# Reading the interface between a minibinder and CoA pyrophosphatase

The starting design is a helical minibinder of 69 residues that rests mainly against strands of its target, a CoA pyrophosphatase from Pseudomonadota.

Target: MNLVRKIVDEIARGEITLLRERLLSTAPEVPQVPKRSDYDLGPGARPEGSRELTPAAVLVPVVARKEPTLLFTRRTPHLSRHAGQVSFPGGRVHDNDLSLVDTALREMQEETGIVRGNVRVAGFLESYETGTGFAILPVVGLLTDDFEVLPDPNEVEEVFEVPLAFLLDGGNRERRSMEWEGRRREFYAFTYGSHYIWGATAGILVSFADRLMGS

Starting design: MSEEAKESLEKFYEQFDDIQKMMKAMGKKHNLTKEQLKEELKTFLYMFYPNGEELYDYISEEDIDKLFN

Modelled complex:
């Protein structure tokens, strides 16, 4: 049984020892230059000059089902920025947040109704810079399978799950490109049924998969 | 809307005809549905425009539909 299978089987039992060994145990500083970014496949596309990144956090919710999954949101098309976009629960740091973990858990509860008591924080991924000027801390959390989903229809059209094994299979990781005005951009994507996962969400998924596989 | 998003939106409309040609060619070449074309447009804006992720939300549905026709 390979290491990835052992981790998946452990998660299915609601256990996180092997998962934690693959993750950062303390929240990384939100640095001026995060180690992962929308520019990982094409560093030359990064804008020149320094800019101050806006701190944000997302929860990477690992659901402890018999076949473990990751949980995502799809944003409501008519009411907010990023209409129809698939993402992890999360958002900007608010003044009253106690930590980036608190940001991730607050945003998850606001968007999905899943209460923070259903979450065991397992650890962290490297901070991720978006092309939109955010520095995102990905907080990996184990969700027990007895949670309730009550989406806020003003923010979230759908809450859905994708099998973890699908996302960890390298054959499902798409590497796409576009060209415009002589510039080439490369990025990761995943397609699962009608769901298209791309941009920063796909980049964070790749970061997660790489850490689990020891890359 | 941020100032960077305003500048990006202005540039988008300056380039509207060229983007329309690209989107129509892509849709025809790959036999894409309107929903698939919307996702391709979001990806394109994200990759090539400052604040591109939010830019889609500021483009009218009428103008989005025109890009695919």

The binder's first helix lays Gln15, Ile19 and Met22 against target Trp180. Its second helix runs across target Met178, Phe187 and Trp198, and its third brings Glu53 to target His82 and Thr132.

All structures and outcomes here are computed, so each verdict on binding is a prediction and not a measurement. Each step makes one or two swaps in the parent, the best binder so far.

## The second helix and the target's strands

How would you characterise the impact of F48W with D57Q on the bound state?

Result: The modelled bound state is destabilised. In the parent, Phe48 lies against target Met178, Glu179, Trp180, Arg183 and Arg185, while Asp57 only grazes a loop. The variant cannot be placed reliably. Tryptophan may be too bulky here, though the two swaps cannot be judged separately.

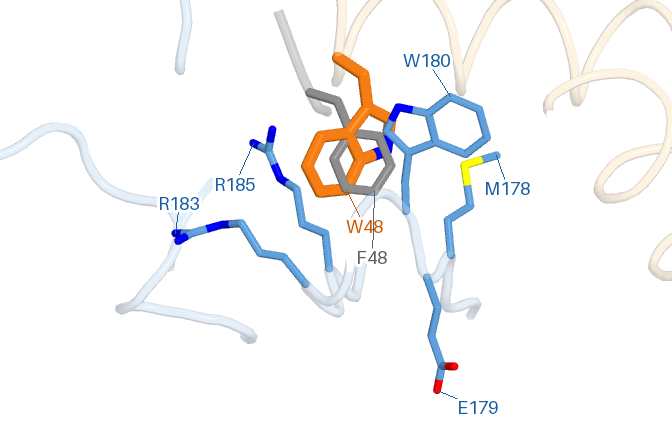
F48W beside target Met178, Trp180, Arg183 and Arg185, with the old side chain gray, the new one orange and target residues blue. These views use one predicted model apiece and draw its polar contacts as dashes; some don't hold up in repeat predictions, and the text doesn't count them.

Would the E40Y variant outcompete the parent for the target?

Result: Plausibly not; they are predicted to be evenly matched. Binder Glu40 forms a salt bridge with target Arg176, whereas Tyr40 leans on target Met178. Nonpolar contact may roughly repay the lost charge pair. The parent stays.

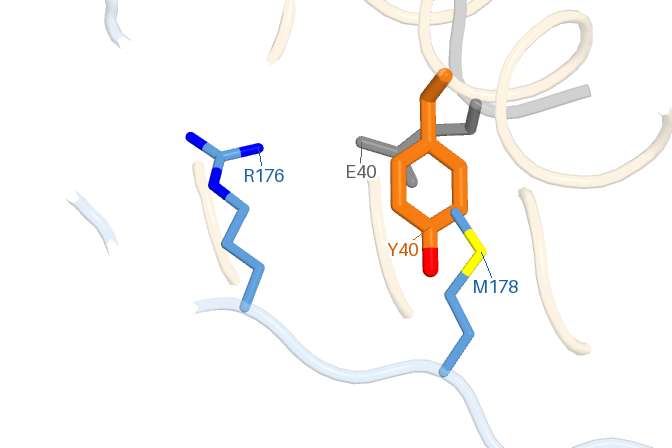
E40Y with target Arg176 and Met178.

Does F48I with E54G build or sacrifice binding strength?

Result: Much predicted strength is sacrificed. Binder Glu54 has no steady target partner, so suspicion falls on replacing the flat ring of Phe48 with branched isoleucine. Without a dependable model of the complex, that remains an inference.

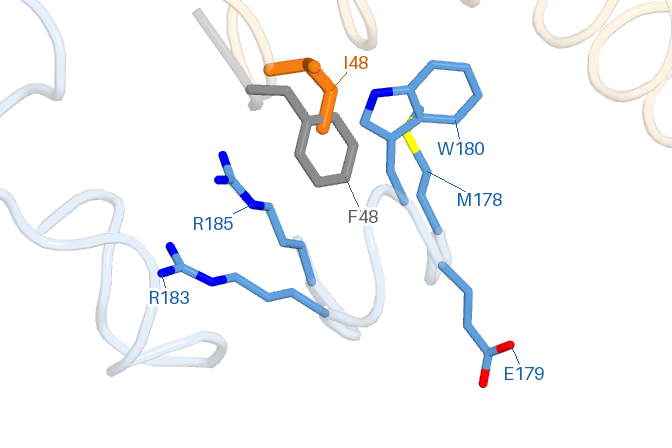
F48I with target Met178, Trp180, Arg183 and Arg185.

Is E39Q with T43V worth making?

Result: Probably, yes. A large gain in binding is predicted, and this variant becomes the parent. Binder position 39 trades a hydrogen bond to target Trp198 for contact with Tyr196. Val43 keeps threonine's contacts with target Met178 and Phe187 and adds Trp198, while binder Phe48 loses its backbone hydrogen bond to target Arg183.

Valine resembles threonine with a methyl in place of the hydroxyl, which plausibly suits these nonpolar neighbours. Either swap, or both, could account for the gain.

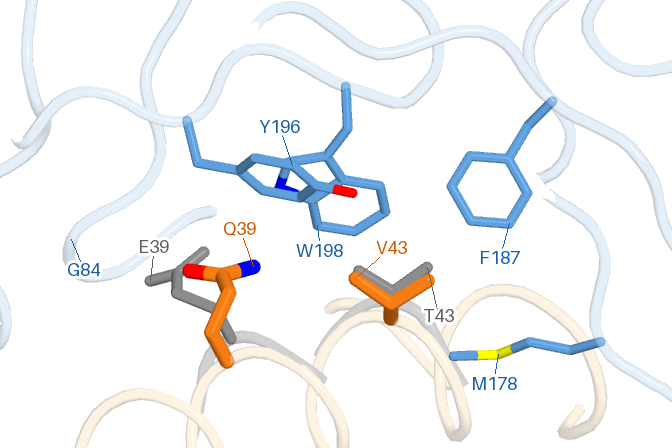
T43V and E39Q with target Met178, Phe187, Tyr196 and Trp198.

What do Q39F and F44W together do to the bound state?

Result: It is predicted to be strongly destabilised. Binder position 39 now reaches target Trp198 as well as Tyr196, and position 44 reaches target Met178 as well as Trp180. These added contacts do not explain the loss; touching more of a target need not mean fitting it better.

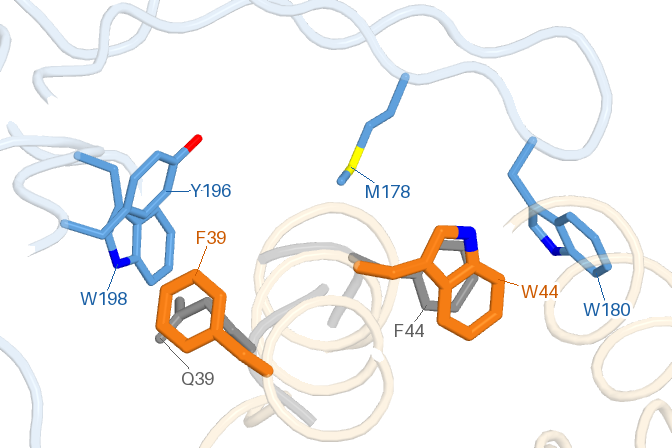
F44W and Q39F with target Met178, Trp180, Tyr196 and Trp198.

Would a variant carrying K11E and F44Y outcompete the parent?

Result: No, it is predicted to lose badly, and no trustworthy placement emerges. The parent's Lys11 pairs with target Glu181, which a glutamate could repel. Its Phe44 rests on target Trp180, where an added hydroxyl could be awkward to bury. This step cannot distinguish the two.

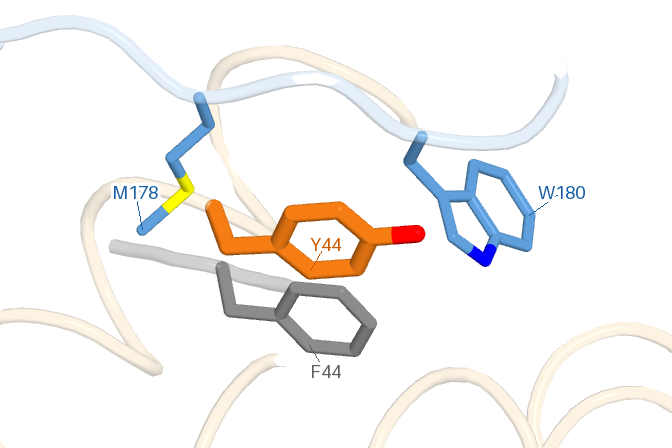
F44Y with target Met178 and Trp180.

Does V43A add binding strength or give some up?

Result: Predicted strength falls. Binder Val43 touches target Met178, Phe187 and Trp198, and alanine keeps only Trp198. Binder Met26 and Glu40 gain contact with target Met178, and Gln39 hydrogen-bonds to target Trp198, without making up the difference. This lone swap suggests that valine's extra carbons fill useful space.

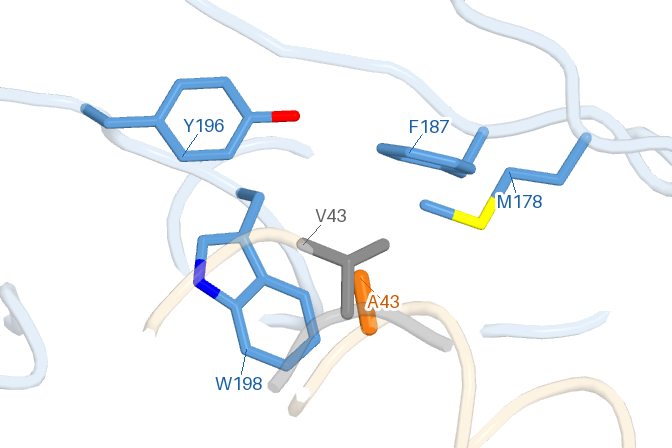
V43A with target Met178, Phe187, Tyr196 and Trp198.

Consider E40Q with M47L: is it worth it?

Result: Probably, yes. Binding is predicted to improve, and both swaps pass into the parent. Binder position 40 exchanges its salt bridge to target Arg176 for contact with Met178. Leu47 keeps methionine's backbone hydrogen bond to target Arg185 and its contacts with Arg185 and Phe187, but touches Met178 instead of Trp198. The less flexible leucine may cost less to hold still, although neither swap is tested alone.

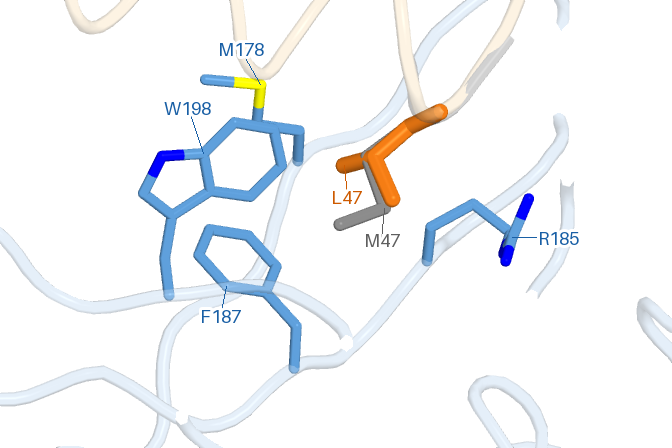
M47L with target Met178, Arg185, Phe187 and Trp198.

How does the bound state respond to Q40E with F48H?

Result: It is greatly destabilised in the prediction, with no reliable arrangement to inspect. Binder Gln40, which touches target Met178, reverts to a glutamate that earlier parents accommodate. That points tentatively to His48, smaller and more polar than the phenylalanine lying against target Met178 and Trp180.

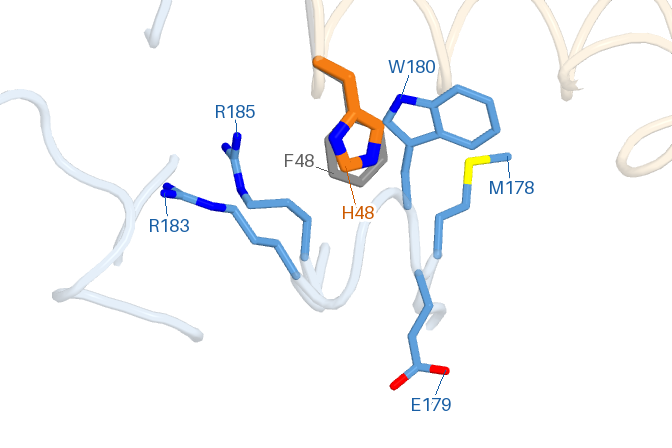
F48H with target Met178, Trp180, Arg183 and Arg185.

## The fourth helix

Would E61K beat the parent in a contest for the target?

Result: Plausibly not; their computed binding is about equal, and the parent stays. Neither side chain at binder position 61 holds a steady target contact, which may be why reversing the charge matters little. New contacts elsewhere, from binder Tyr46 to target Asp38 and binder Glu54 to target Arg81, bring no evident benefit.

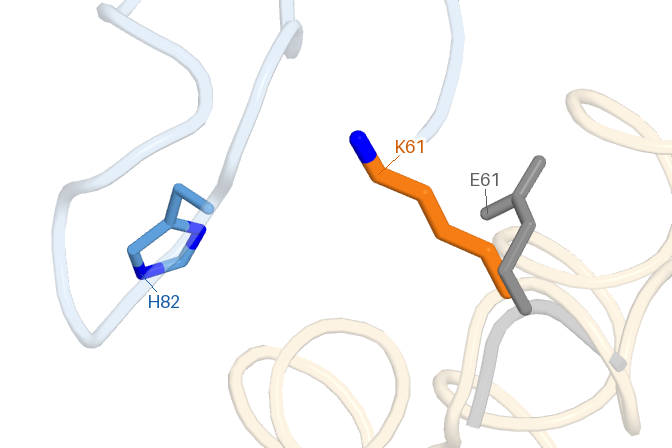
E61K with target His82.

## Around target Met178, Trp180 and Glu181

Is binding strength gained, kept or sacrificed with Q40D and F48P?

Result: A great deal is sacrificed in the prediction, and the binder's position is uncertain. Aspartate puts a charge where binder Gln40 meets target Met178. Proline removes both the ring and the backbone NH at binder position 48, and may distort the helix. Both could contribute.

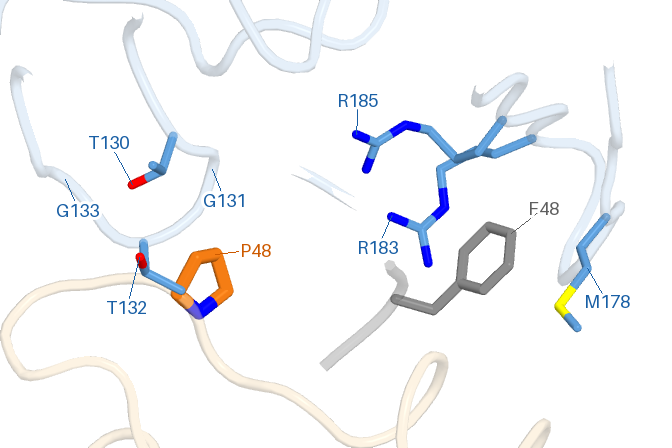
F48P, with the variant laid onto the earlier design's pose, near target Thr132, Met178, Arg183 and Arg185.

Would F44W with F48A be worthwhile?

Result: Probably not; binding is predicted to fall steeply. Both parent phenylalanines touch target Met178 and Trp180. Enlarging one apparently cannot make up for cutting the other to a methyl group, though there is no credible bound structure to show why.

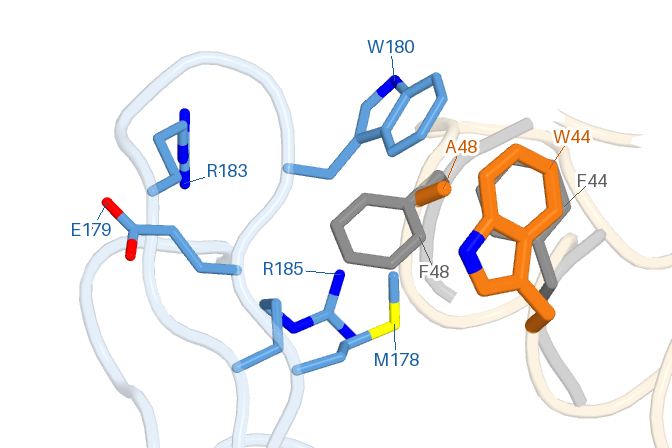
F48A and F44W with target Met178, Trp180, Arg183 and Arg185.

How would you describe the effect of Q40Y with F48Q on the bound state?

Result: The modelled complex is severely destabilised. Binder Tyr40 keeps target Met178, adds Phe187 and hydrogen-bonds to Arg176. Gln48, however, retains only target Trp180 from phenylalanine's broad footprint, and binder Leu47 loses target Met178 and Phe187. Since tyrosine at 40 is neutral in an earlier parent, losing Phe48 is the likelier cause.

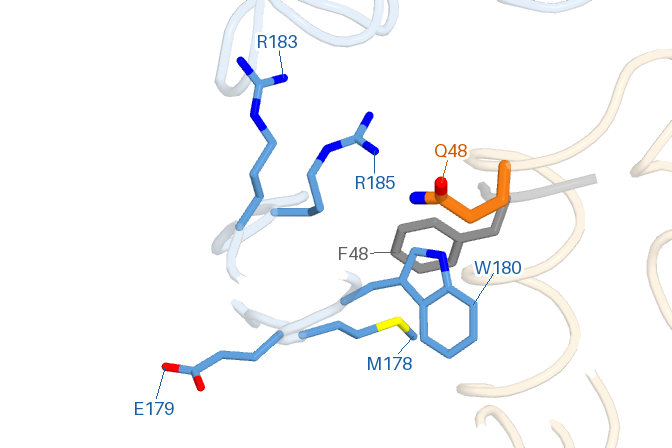
F48Q with target Met178, Trp180, Arg183 and Arg185.

Would the K11R variant outcompete the parent?

Result: Plausibly not; the prediction puts them level, so lysine stays. Binder Arg11 keeps the positive charge but has no steady contact to replace lysine's salt bridge with target Glu181. That bridge seems to contribute little, perhaps because water competes for both charges.

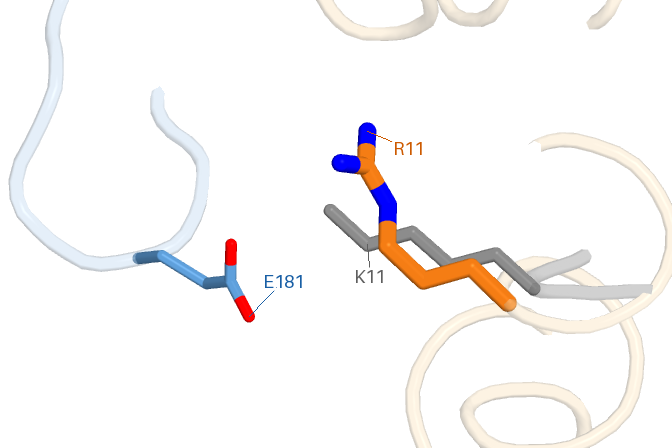
K11R with target Glu181.

Does Q39V with F44Y improve binding strength or sacrifice it?

Result: Predicted strength is sacrificed. Binder Val39 touches target Tyr196 as glutamine does, and Tyr44 keeps target Met178 and Trp180 while adding a hydrogen bond to the latter. Binder Gln40 loses target Met178, although Lys42, Tyr46 and Asp57 gain contacts. These shifts offer no clear cause, but a new hydrogen bond need not repay the cost of stripping water from a hydroxyl.

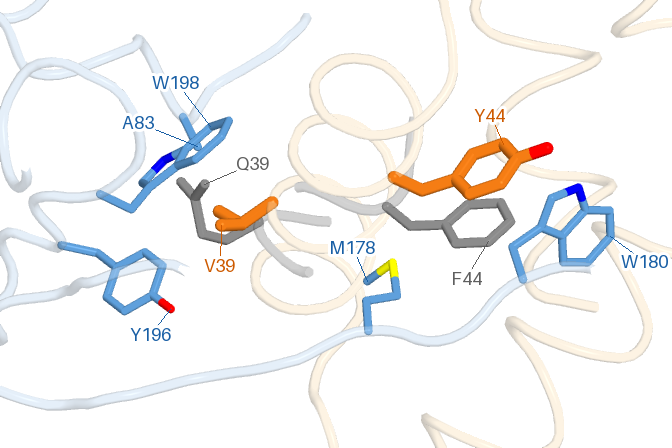
F44Y and Q39V with target Met178, Trp180, Tyr196 and Trp198.

## The flanks of the interface

What about Q40P with D57S: is it worth making?

Result: Probably not; weaker binding is expected. Binder Pro40 only brushes target Met178, where glutamine rests against it, and position 57 shifts from target Leu79 to Ser80. Binder Gln39 gains a hydrogen bond to target Trp198. Proline within the second helix is a plausible culprit, but its effect is not isolated.

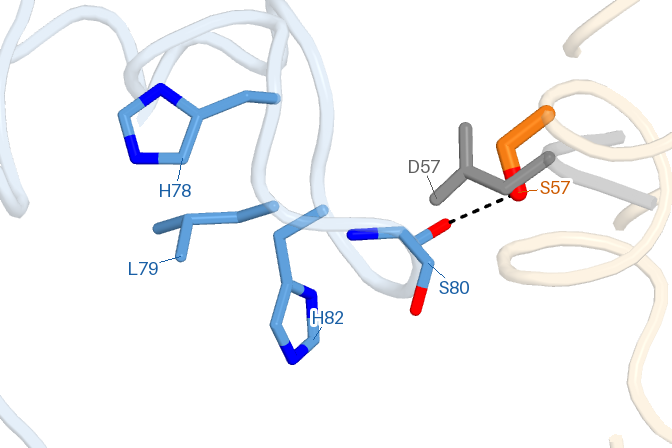
D57S with target His78, Leu79, Ser80 and His82.

How would you characterise the impact of H30E on the bound state?

Result: The modelled bound state is stabilised, and the swap joins the parent. His30, on the binder's first helix, has no lasting target contact, whereas Glu30 forms a salt bridge with target Arg176. Binder Gln40 also gains contact with target Tyr196. The arginine, which lost its acidic partner with E40Q, now has one from another helix, a likely source of the gain.

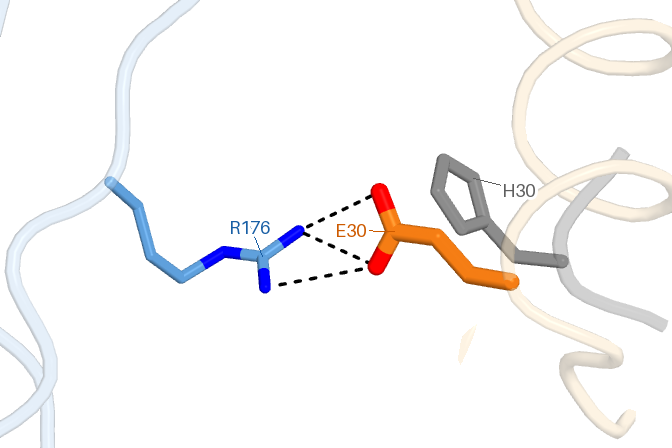
H30E with target Arg176.

## Beside target Arg185 and Phe187

Would the L47A variant outcompete this parent?

Result: No, it is predicted to lose by a wide margin. Binder Ala47 keeps the backbone hydrogen bond and contact with target Arg185 but no longer reaches Phe187. Binder Gln40 trades target Tyr196 for a hydrogen bond to Arg176, and binder Glu53 gains one to target Gln85. These polar additions apparently cannot replace leucine's nonpolar bulk.

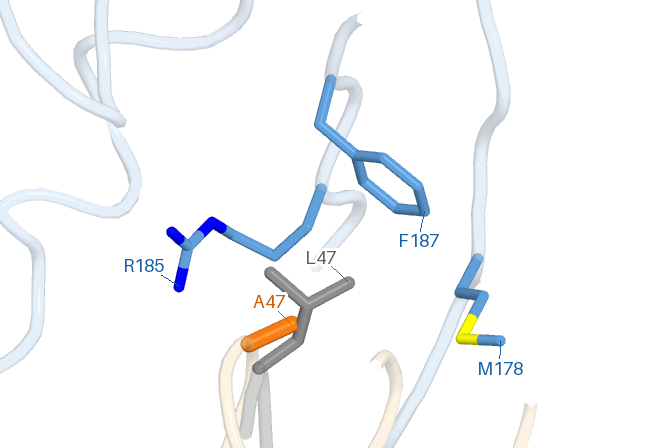
L47A with target Met178, Arg185 and Phe187.

## The whole interface

The best design carries H30E, E39Q, E40Q, T43V and M47L. It is predicted to bind far better than the start, and its interface is modelled with confidence.

Final design: MSEEAKESLEKFYEQFDDIQKMMKAMGKKENLTKEQLKQQLKVFLYLFYPNGEELYDYISEEDIDKLFN

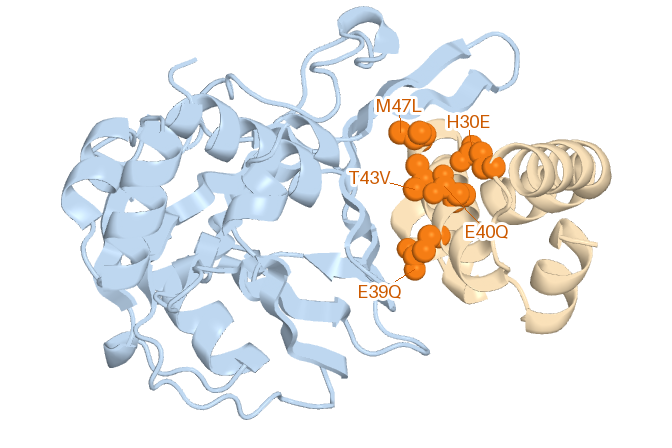
The final complex, with the target pale blue, the binder pale orange and side chains that differ from the start as orange spheres.

So what does this target want? The predictions favour closely fitted nonpolar side chains on the binder's second helix: valine at 43 against target Met178, Phe187 and Trp198, and leucine at 47 reaching target Phe187. They also favour phenylalanine at 44 and 48, against target Met178 and Trp180. Every variant replacing either ring fares worse, though each carries a second swap.

Around this core, the predictions favour binder Glu30 opposite target Arg176. Neutral glutamines at 39 and 40 suit the modelled site beside target Tyr196, with support only from paired swaps. The first helix's contacts with target Trp180 persist, as does binder Tyr46's hydrogen bond to target Asp38, but neither is tested.

The predictions argue against alanine at binder positions 43 and 47 and, less directly, against larger or more polar rings at 44 and 48, loss of the ring at 48, and proline in the second helix.